The target is a DUF433 domain-containing protein from Halobacteria.

Target sequence: MSSTVQIVKTPDILHGKPRVEGTRVGVLQVGELVRQRQWSISEVADQLGLDDAQVRAATEYYDEHPELMDTLRAQKEARKRSVTQQSQAE

Starting nanobody, numbered sequentially along the chain: EVQLVESGGGLVQPGGSLRLSCAASGYTSSISRTGWYRQAPGKGREFVAAILSSGSTFYADSVKGRFTISRDNSKNTVYLQMNSLRAEDTAVYYCAADIVGDDISDYWGQGTQVTVSS

Folding the sequences together gives this model.
């Protein structure tokens, strides 16, 4: 089912990363749940407080932009290593 | 960190039943979803069933009406009741726990074999 759900990039929200319009939910998180963790549309909607159309739109964007998703994933992994190093140093 | 141990697999005739268990230990209160997956030789892993922390349950079409996922929080254990088993259900069954926050963390058991053969 298609709706007018928009995926937007806004510099001040999620550092300009693609997100579901009207929310702070990023496309990468949605796509990782659906495609990598094999969550259904309904499961993701339930977990993240979205409707099914929003989850579908984010998942479609994820599928259509694999290079961007690879970049975002790499940036996330770099941040996780930095946080882990700080925690272990404490 | 979460550790998962599957049990309950075995050999069963077509039409039979088995109950799989997925016992969780460690930091179990943050688990968002426990799911069952299966993998037959030479095939990709496929989703079977899941239960969310809310109690909502979800099933693959191929198992609806035959399999039931449930949870006993007092034992930190998720069950998969498998009825009306078919040869096509033969696979290694894995449970996985997902913790969803800013990041997604996943934890997997080692798998339990289910073989449906006459």
């Amino acid at each position: 089912m298609s709706s007018t759900v928009q995926i937007v990039k806004t510099p001040d929200i999620l550092h300009g990363k693609p997100r579901v319009e009207g929310t702070r939910v990023g496309v990468l998180q949605v796509g990782e749940l659906v495609r990598q963790r094999q969550w259904s549309i309904s499961e993701v909607a339930d977990q993240l407080g979205l409707d099914d159309a929003q989850v579908r739109a984010a998942t479609e964007y994820y599928d259509e932009h694999p290079e961007l998703m690879d970049t975002l994933r790499a940036q996330k992994e770099a941040r996780k290593r930095s946080v882990t190093q700080q925690s272990q140093a404490e | 960190e979460v550790q998962l141990v599957e049990s309950g697999g075995g050999l069963v005739q077509p039409g039979g039943s088995l109950r799989l268990s997925c016992a969780a230990s460690g930091y179990t209160s943050s688990i968002s979803r426990t799911g069952w997956y299966r993998q037959a030789p030479g095939k990709g892993r496929e989703f079977v069933a899941a239960i969310l922390s809310s109690g909502s349950t979800f099933y693959a079409d191929s198992v609806k009406g035959r399999f039931t996922i449930s949870r006993d929080n007092s034992k930190n254990t998720v069950y998969l009741q498998m009825n009306s088993l078919r040869a096509e259900d033969t696979a290694v069954y894995y449970c996985a726990a997902d913790i969803v926050g800013d990041d997604i963390s996943d934890y997997w058991g080692q798998g339990t074999q289910v073989t449906v053969s006459s």

All structures and binding effects described here are computed predictions, and none has been measured.

## Candidate 1

We begin with S to N at position 32 and D to N at position 98, a pair predicted to be deleterious. The binder's N32 in CDR1 rests more firmly against target Q47 than serine did. In CDR3, N98 still touches target W39 but loses the aspartate's hydrogen bond to it and the salt bridge to target R37. Those losses may matter, though other contacts shift too. The starting design remains the parent sequence.

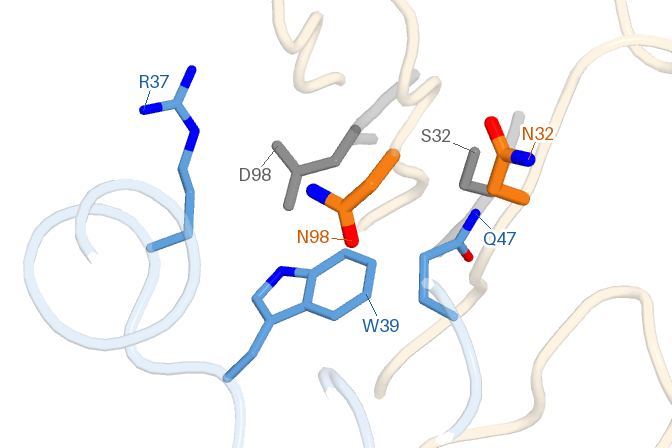
Positions 32 and 98 with target R37, W39 and Q47, showing old side chains in gray, new ones in orange and target residues in blue. In every panel, a dashed line is a polar contact in that particular model; the text follows the consensus of the predictions, so the two can differ.

## Candidate 2

Next come V to I at position 100 and S to Y at position 105, both in CDR3, and they are predicted to be beneficial. I100 keeps the valine's contacts with target L33 and W39 but leaves Q47. Y105 grazes target K80, where serine had no lasting contact. A larger aliphatic group plausibly suits the hydrophobic L33 and W39, but either substitution could account for the gain. Both enter the parent sequence.

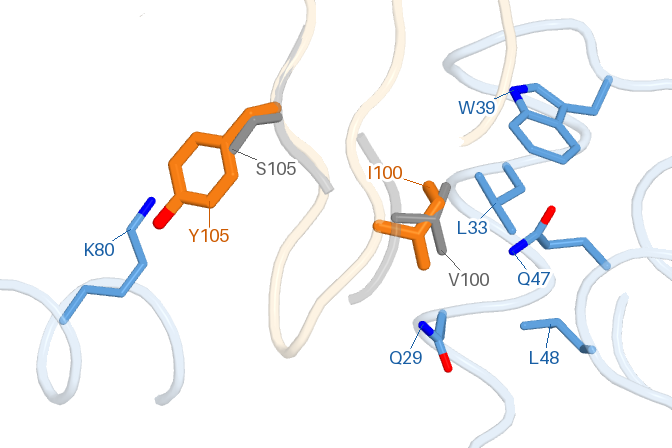
V to I at position 100 and S to Y at position 105, near target L33, W39, Q47 and K80.

## Candidate 3

Combining S to D at position 56, I to R at position 100 and D to S at position 103 is predicted to be strongly deleterious. No reliable complex emerges, so we reason from the parent sequence, which stays. There, S56 in CDR2 hydrogen-bonds to target D46, which an aspartate might repel. Arginine brings charge to the hydrophobic contacts of I100, and serine cannot keep the salt bridge from D103 to target K80.

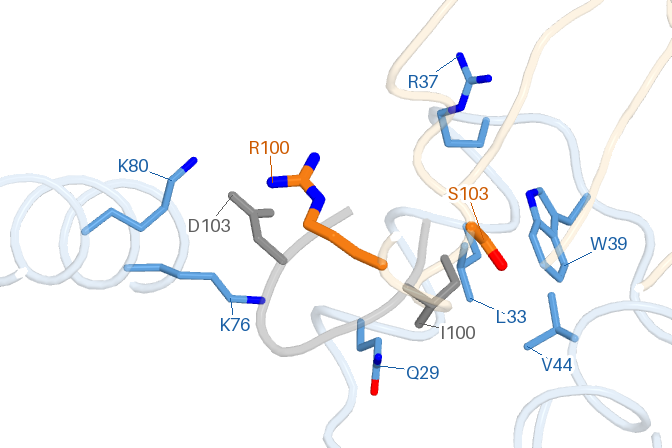
Substitutions at positions 100 and 103, overlaid on the parent pose near target L33, W39 and K80.

## Candidate 4

G to S at position 101 with D to V at position 102 is predicted to be deleterious. The original CDR3 residues hydrogen-bond through backbone atoms to target Q29 and K76, respectively. Their replacements only brush Q29, suggesting that the loop sits differently in this combination. Neither is kept.

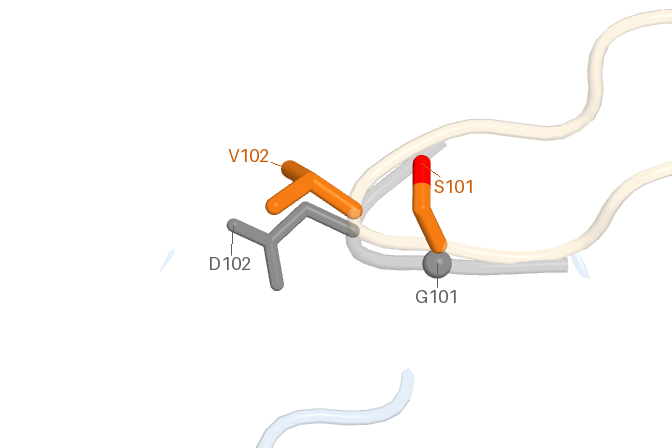
Positions 101 and 102, with the old binder overlaid on the new pose and no target residue close enough to draw.

## Candidate 5

Here we have S to L at position 32, R to P at position 33 and F to Q at position 58, predicted to be highly deleterious. The binder's placement becomes uncertain. In the parent sequence, which we retain, S32 hardly reaches target Q47, but R33 in CDR1 lies against target W39 and forms a salt bridge with E43. Proline removes that charge and constrains the backbone, while glutamine removes a CDR2 ring resting on target S42 and E43.

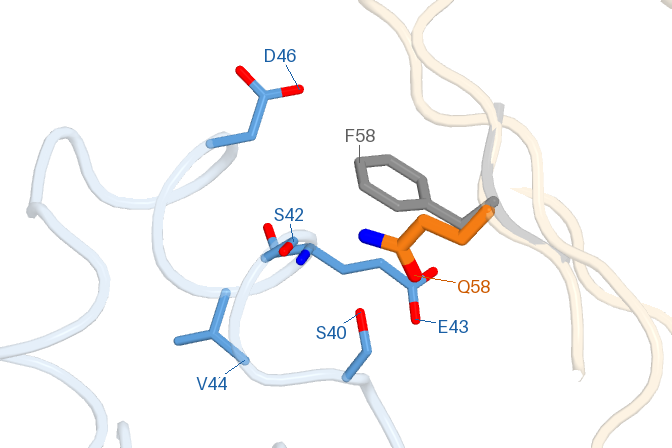
F to Q at position 58, overlaid on the parent pose beside target S42, E43 and D46.

## Candidate 6

S to R at position 54, D to Y at position 98 and Y to V at position 105 are together predicted to be strongly deleterious. No pose can be trusted, and the parent sequence stands. Its S54 and Y105 only skim target D46 and K80, whereas D98 is tucked against target R37 and W39. A bulky tyrosine may not fit there.

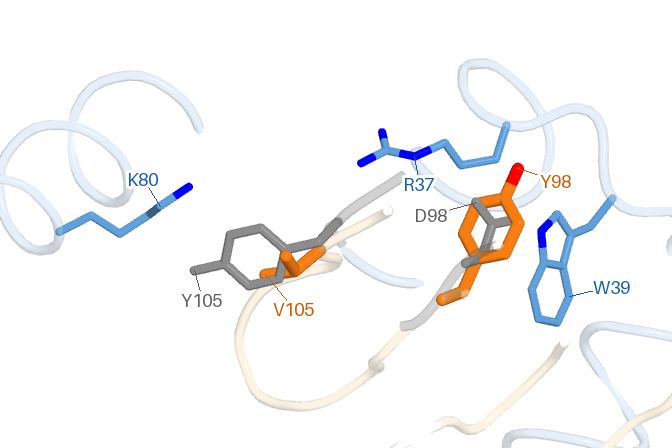
D to Y at position 98 and Y to V at position 105, with target R37, W39 and K80.

## Candidate 7

With R to Y at position 33, L to I at position 52 and I to P at position 100, the change is predicted to be severely deleterious. The complex is no longer well defined. All the original residues touch target W39, so its surroundings may be disturbed from several sides, and tyrosine cannot form the salt bridge to target E43. We keep the parent sequence.

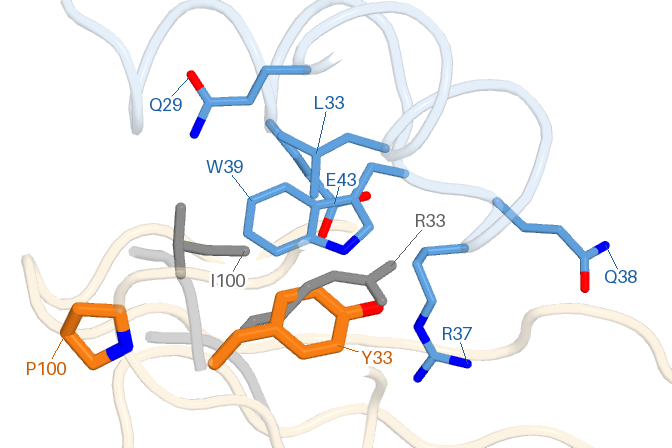
Substitutions at positions 33 and 100, overlaid on the parent pose near target L33, W39 and E43.

## Candidate 8

Now take F to Y at position 58, D to G at position 102 and Y to D at position 105. The set is predicted to be deleterious. Y58 keeps the ring's contacts with target S42 and E43 and adds a hydrogen bond to D46. G102 retains the backbone bond to target K76, and D105 still grazes K80. These contacts do not explain the decline, although the binder's G101 loses its bond to target Q29. The parent sequence is unchanged.

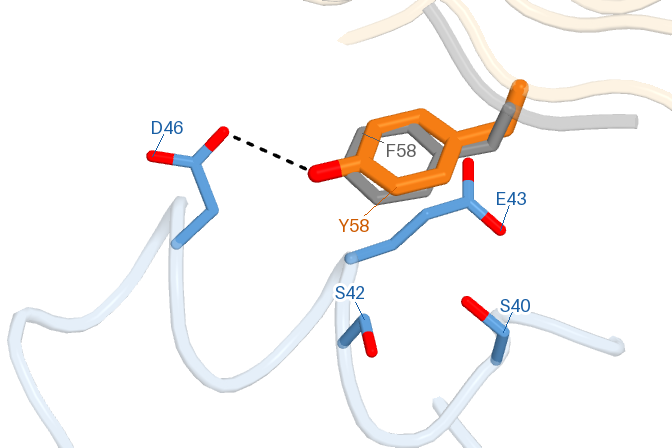
F to Y at position 58, beside target S42, E43 and D46.

## Candidate 9

R to L at position 33, L to F at position 52 and F to W at position 58 are predicted to be strongly deleterious, leaving no credible pose. Leucine gives up the salt bridge to target E43, and the larger CDR2 side chains may crowd the target surface from W39 to D46. None is adopted.

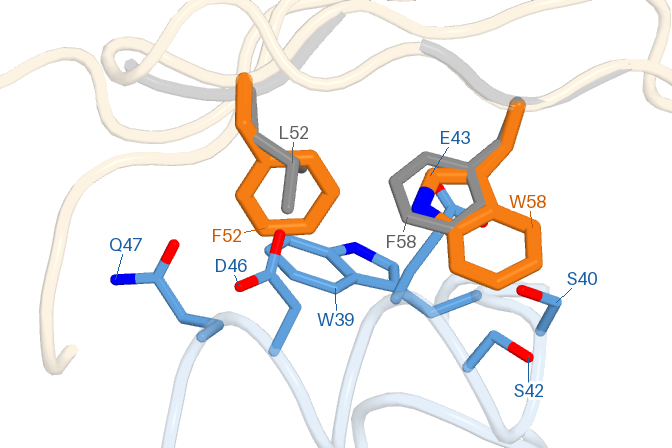
Substitutions at positions 52 and 58, overlaid on the parent pose near target W39, E43 and D46.

## Candidate 10

Now take D to N at position 98, D to V at position 102 and D to Y at position 103. This set is predicted to be beneficial. N98 again loses the salt bridge to target R37 and the hydrogen bond to W39, while V102 keeps the backbone bond to target K76. Y103 trades a salt bridge with target K80 for broader contact with K76, R79 and K80, and the binder's I104 gains a backbone bond to K80.

An aromatic ring can lie along the hydrocarbon stems of lysine and arginine, which may explain the gain, though it is not tested alone. All three join the parent sequence, including N98 and V102, which fared worse in other company.

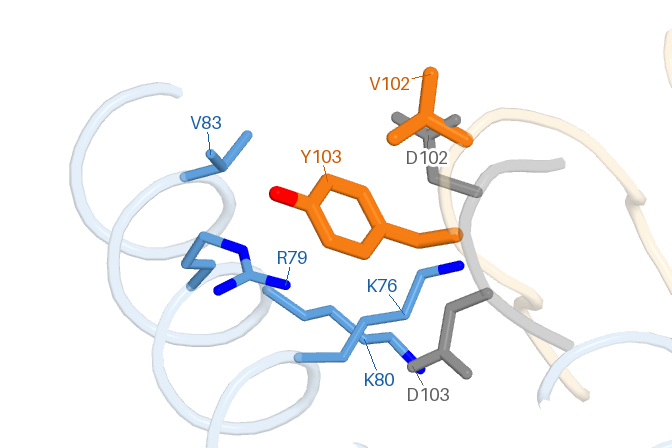
D to V at position 102 and D to Y at position 103, with target K76, R79, K80 and V83.

## Candidate 11

Y to D at position 103, I to M at position 104 and D to V at position 106 are predicted to be highly deleterious. With no dependable pose, we can only consider what CDR3 gives up: the ring against target K76, R79 and K80, the branched side chain against L33 and R37, and its remaining salt bridge to R37. The parent sequence stays.

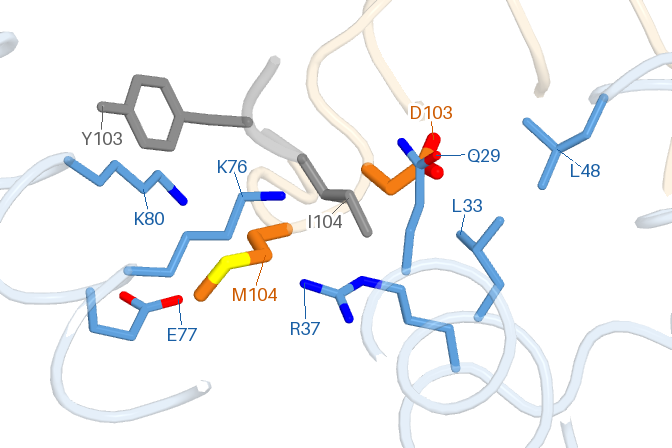
Substitutions at positions 103 and 104, overlaid on the parent pose near target L33, R37, K76 and K80.

## Candidate 12

The combination of R to Y at position 33, A to N at position 50 and S to R at position 56 is predicted to be strongly deleterious. Docking is uncertain, and we discard it. The binder loses the charge that pairs with target E43 and the hydroxyl that bonds to D46. Asparagine also adds bulk where A50 only just meets E43.

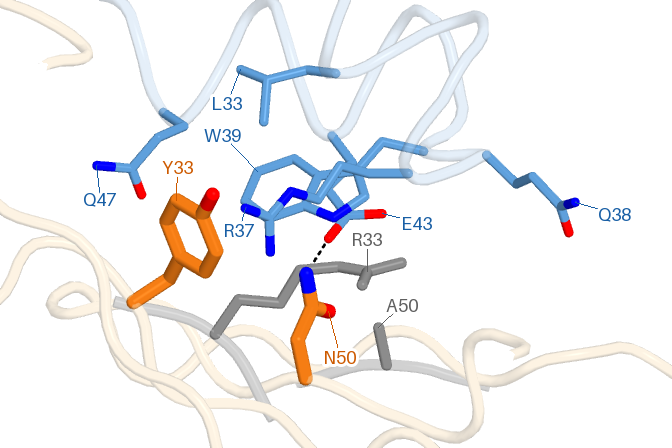
R to Y at position 33 and A to N at position 50, near target W39 and E43.

## Candidate 13

For N to Q at position 98 and I to K at position 104, the effect is predicted to be severely deleterious, and no convincing complex forms. Glutamine lengthens a side chain already against target W39. Lysine puts a positive charge where isoleucine meets target L33 and R37, probably a poor match for both. Neither is carried forward.

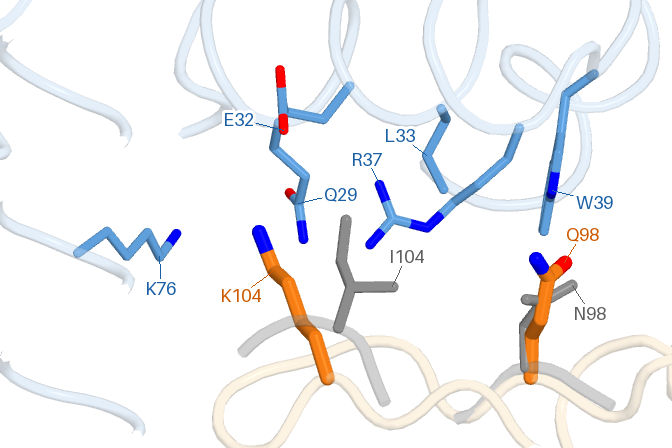
Substitutions at positions 98 and 104, overlaid on the parent pose near target L33, R37 and W39.

## Candidate 14

T to M at position 34, F to Y at position 58 and G to S at position 101 are together predicted to be beneficial. Position 34 in CDR1 has no persistent target contact before or after. Y58 keeps target S42 and E43 and extends to D46, whose carboxylate is a natural partner for its hydroxyl. S101 preserves the backbone bond to target Q29, and framework F47 takes over from Y37 in resting against target Q38.

Y58 and S101 each appeared in a less favorable candidate, so context seems to matter and neither can take the credit alone. All three enter the parent sequence.

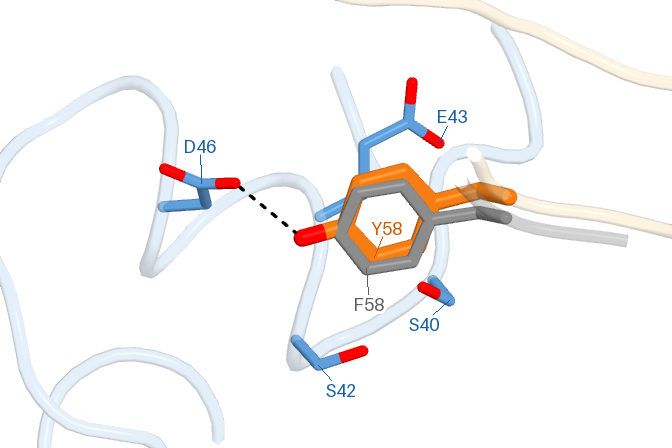
F to Y at position 58, with target S40, S42, E43 and D46.

## Candidate 15

Next, R to W at position 33, Y to E at position 103 and D to E at position 106 are predicted to be strongly deleterious. The pose is unresolved. Tryptophan forfeits the salt bridge to target E43. E103 complements the charge of target K76, R79 and K80 but lacks the ring's broad surface, and E106 may overreach target R37. We retain the parent sequence.

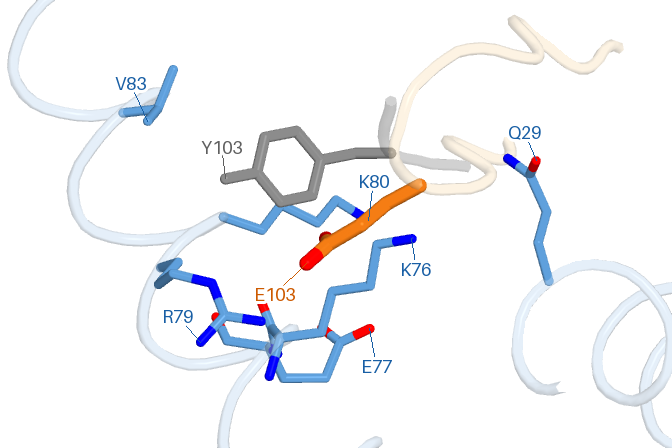
Y to E at position 103, overlaid on the parent pose near target K76, R79, K80 and V83.

## Candidate 16

Pairing R to A at position 33 with I to L at position 104 is predicted to be highly deleterious, with no reliable placement. Alanine is too short to replace arginine against target W39 and E43. Leucine stays hydrophobic but changes the branching against target Q29, L33 and R37, and its own effect cannot be separated. Both are dropped.

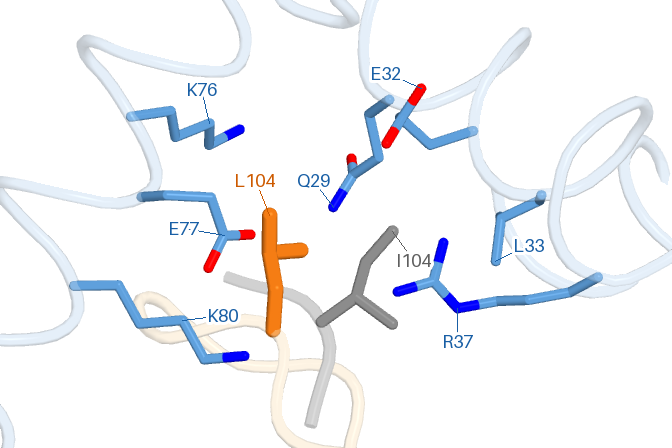
I to L at position 104, overlaid on the parent pose near target Q29, L33 and R37.

## Candidate 17

S to V at position 32 and I to T at position 104 are predicted to be strongly deleterious, again without a trustworthy complex. S32 only brushes target Q47, so suspicion falls more on position 104, where threonine keeps the branching but offers less hydrophobic surface to target L33. The parent sequence holds.

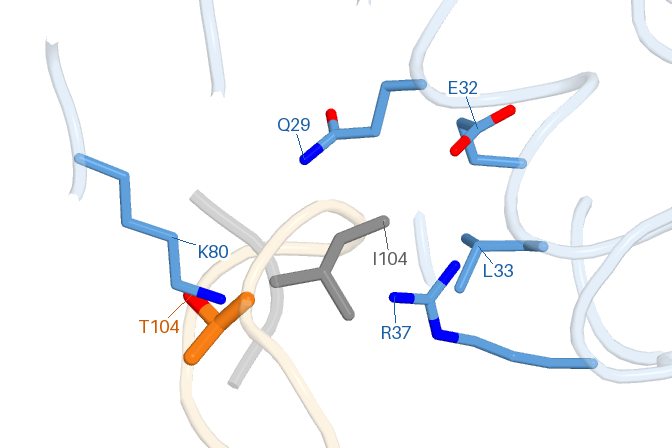
I to T at position 104, overlaid on the parent pose near target Q29, L33 and R37.

## Candidate 18

Together, R to I at position 33, S to G at position 56 and Y to L at position 58 are predicted to be severely deleterious. No clear pose survives. The binder loses its salt bridge to target E43 and the hydroxyls that bond to D46, plausibly leaving this acidic patch poorly partnered. None is kept.

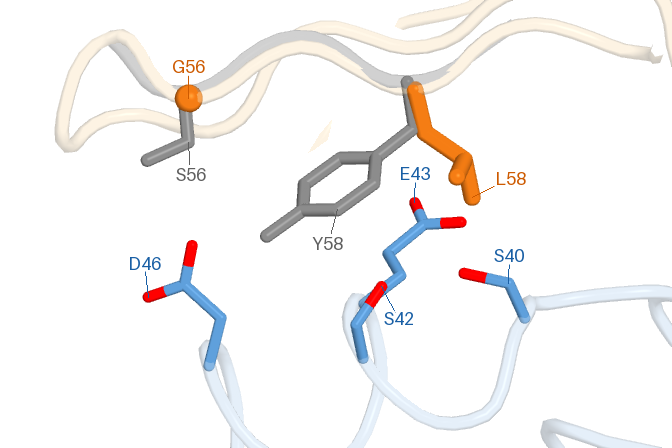
Substitutions at positions 56 and 58, overlaid on the parent pose near target S42, E43 and D46.

## Candidate 19

S to W at position 54 with Y to I at position 103 is predicted to be strongly deleterious. W54 in CDR2 hydrogen-bonds to target D46 and lies against D46 and Q47, where serine scarcely reached D46. However, I103 keeps only target R79 and K80, losing K76 and V83, and framework F47 lets go of target Q38. These losses may outweigh the added contacts, and the parent sequence stands.

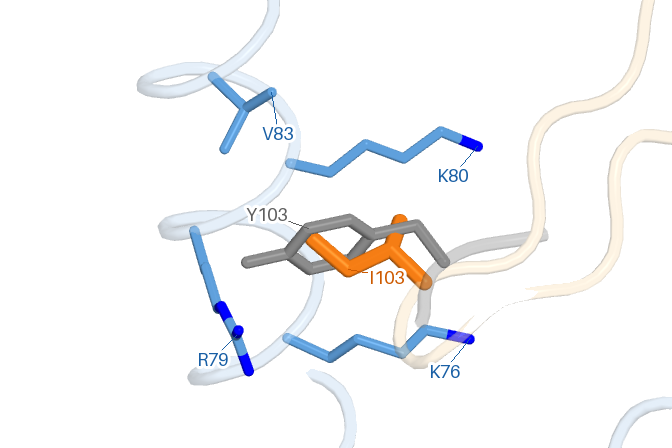
Y to I at position 103, with target K76, R79, K80 and V83.

## What the target wants

The best design is candidate 14, which also carries the substitutions of candidates 2 and 10. It is predicted to bind far better than the start, with a confidently modelled interface.

Final sequence: EVQLVESGGGLVQPGGSLRLSCAASGYTSSISRMGWYRQAPGKGREFVAAILSSGSTYYADSVKGRFTISRDNSKNTVYLQMNSLRAEDTAVYYCAANIISVYIYDYWGQGTQVTVSS

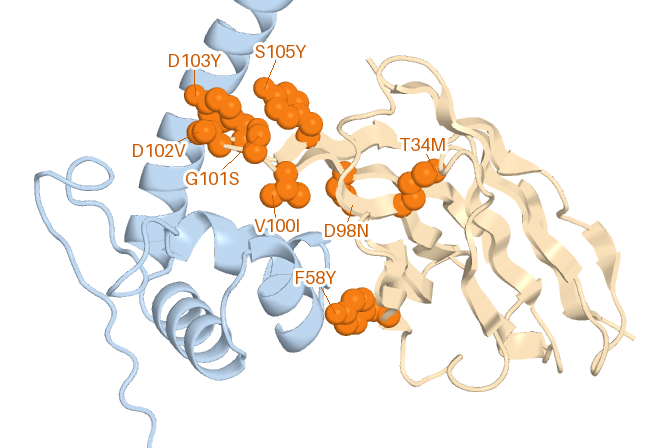
The final complex, with the target pale blue, the binder pale orange and side chains that differ from the start as orange spheres.

The predictions favor arginine at binder position 33, against target W39 and paired with E43. They favor aliphatic L52 and I100 and a compact N98 around W39, and hydroxyls at S56 and Y58 for target D46. In CDR3, they favor an aromatic ring at 103 along target K76, R79, K80 and V83, isoleucine at 104 against Q29, L33 and R37, and aspartate at 106 to pair with R37. Y105 adds contact with target K80. Positions 101 and 102 bond through backbone atoms and tolerate different side chains depending on context, while framework Y37, R45 and F47 hold target R37 and Q38.

The predictions argue against replacing the binder's R33 or I104, since every candidate doing so loses a reliable pose, and against giving up the ring at 103 or placing charge at 100. Because substitutions always come in groups, these preferences are inferences. A salt bridge or an extra contact does not by itself guarantee better predicted binding.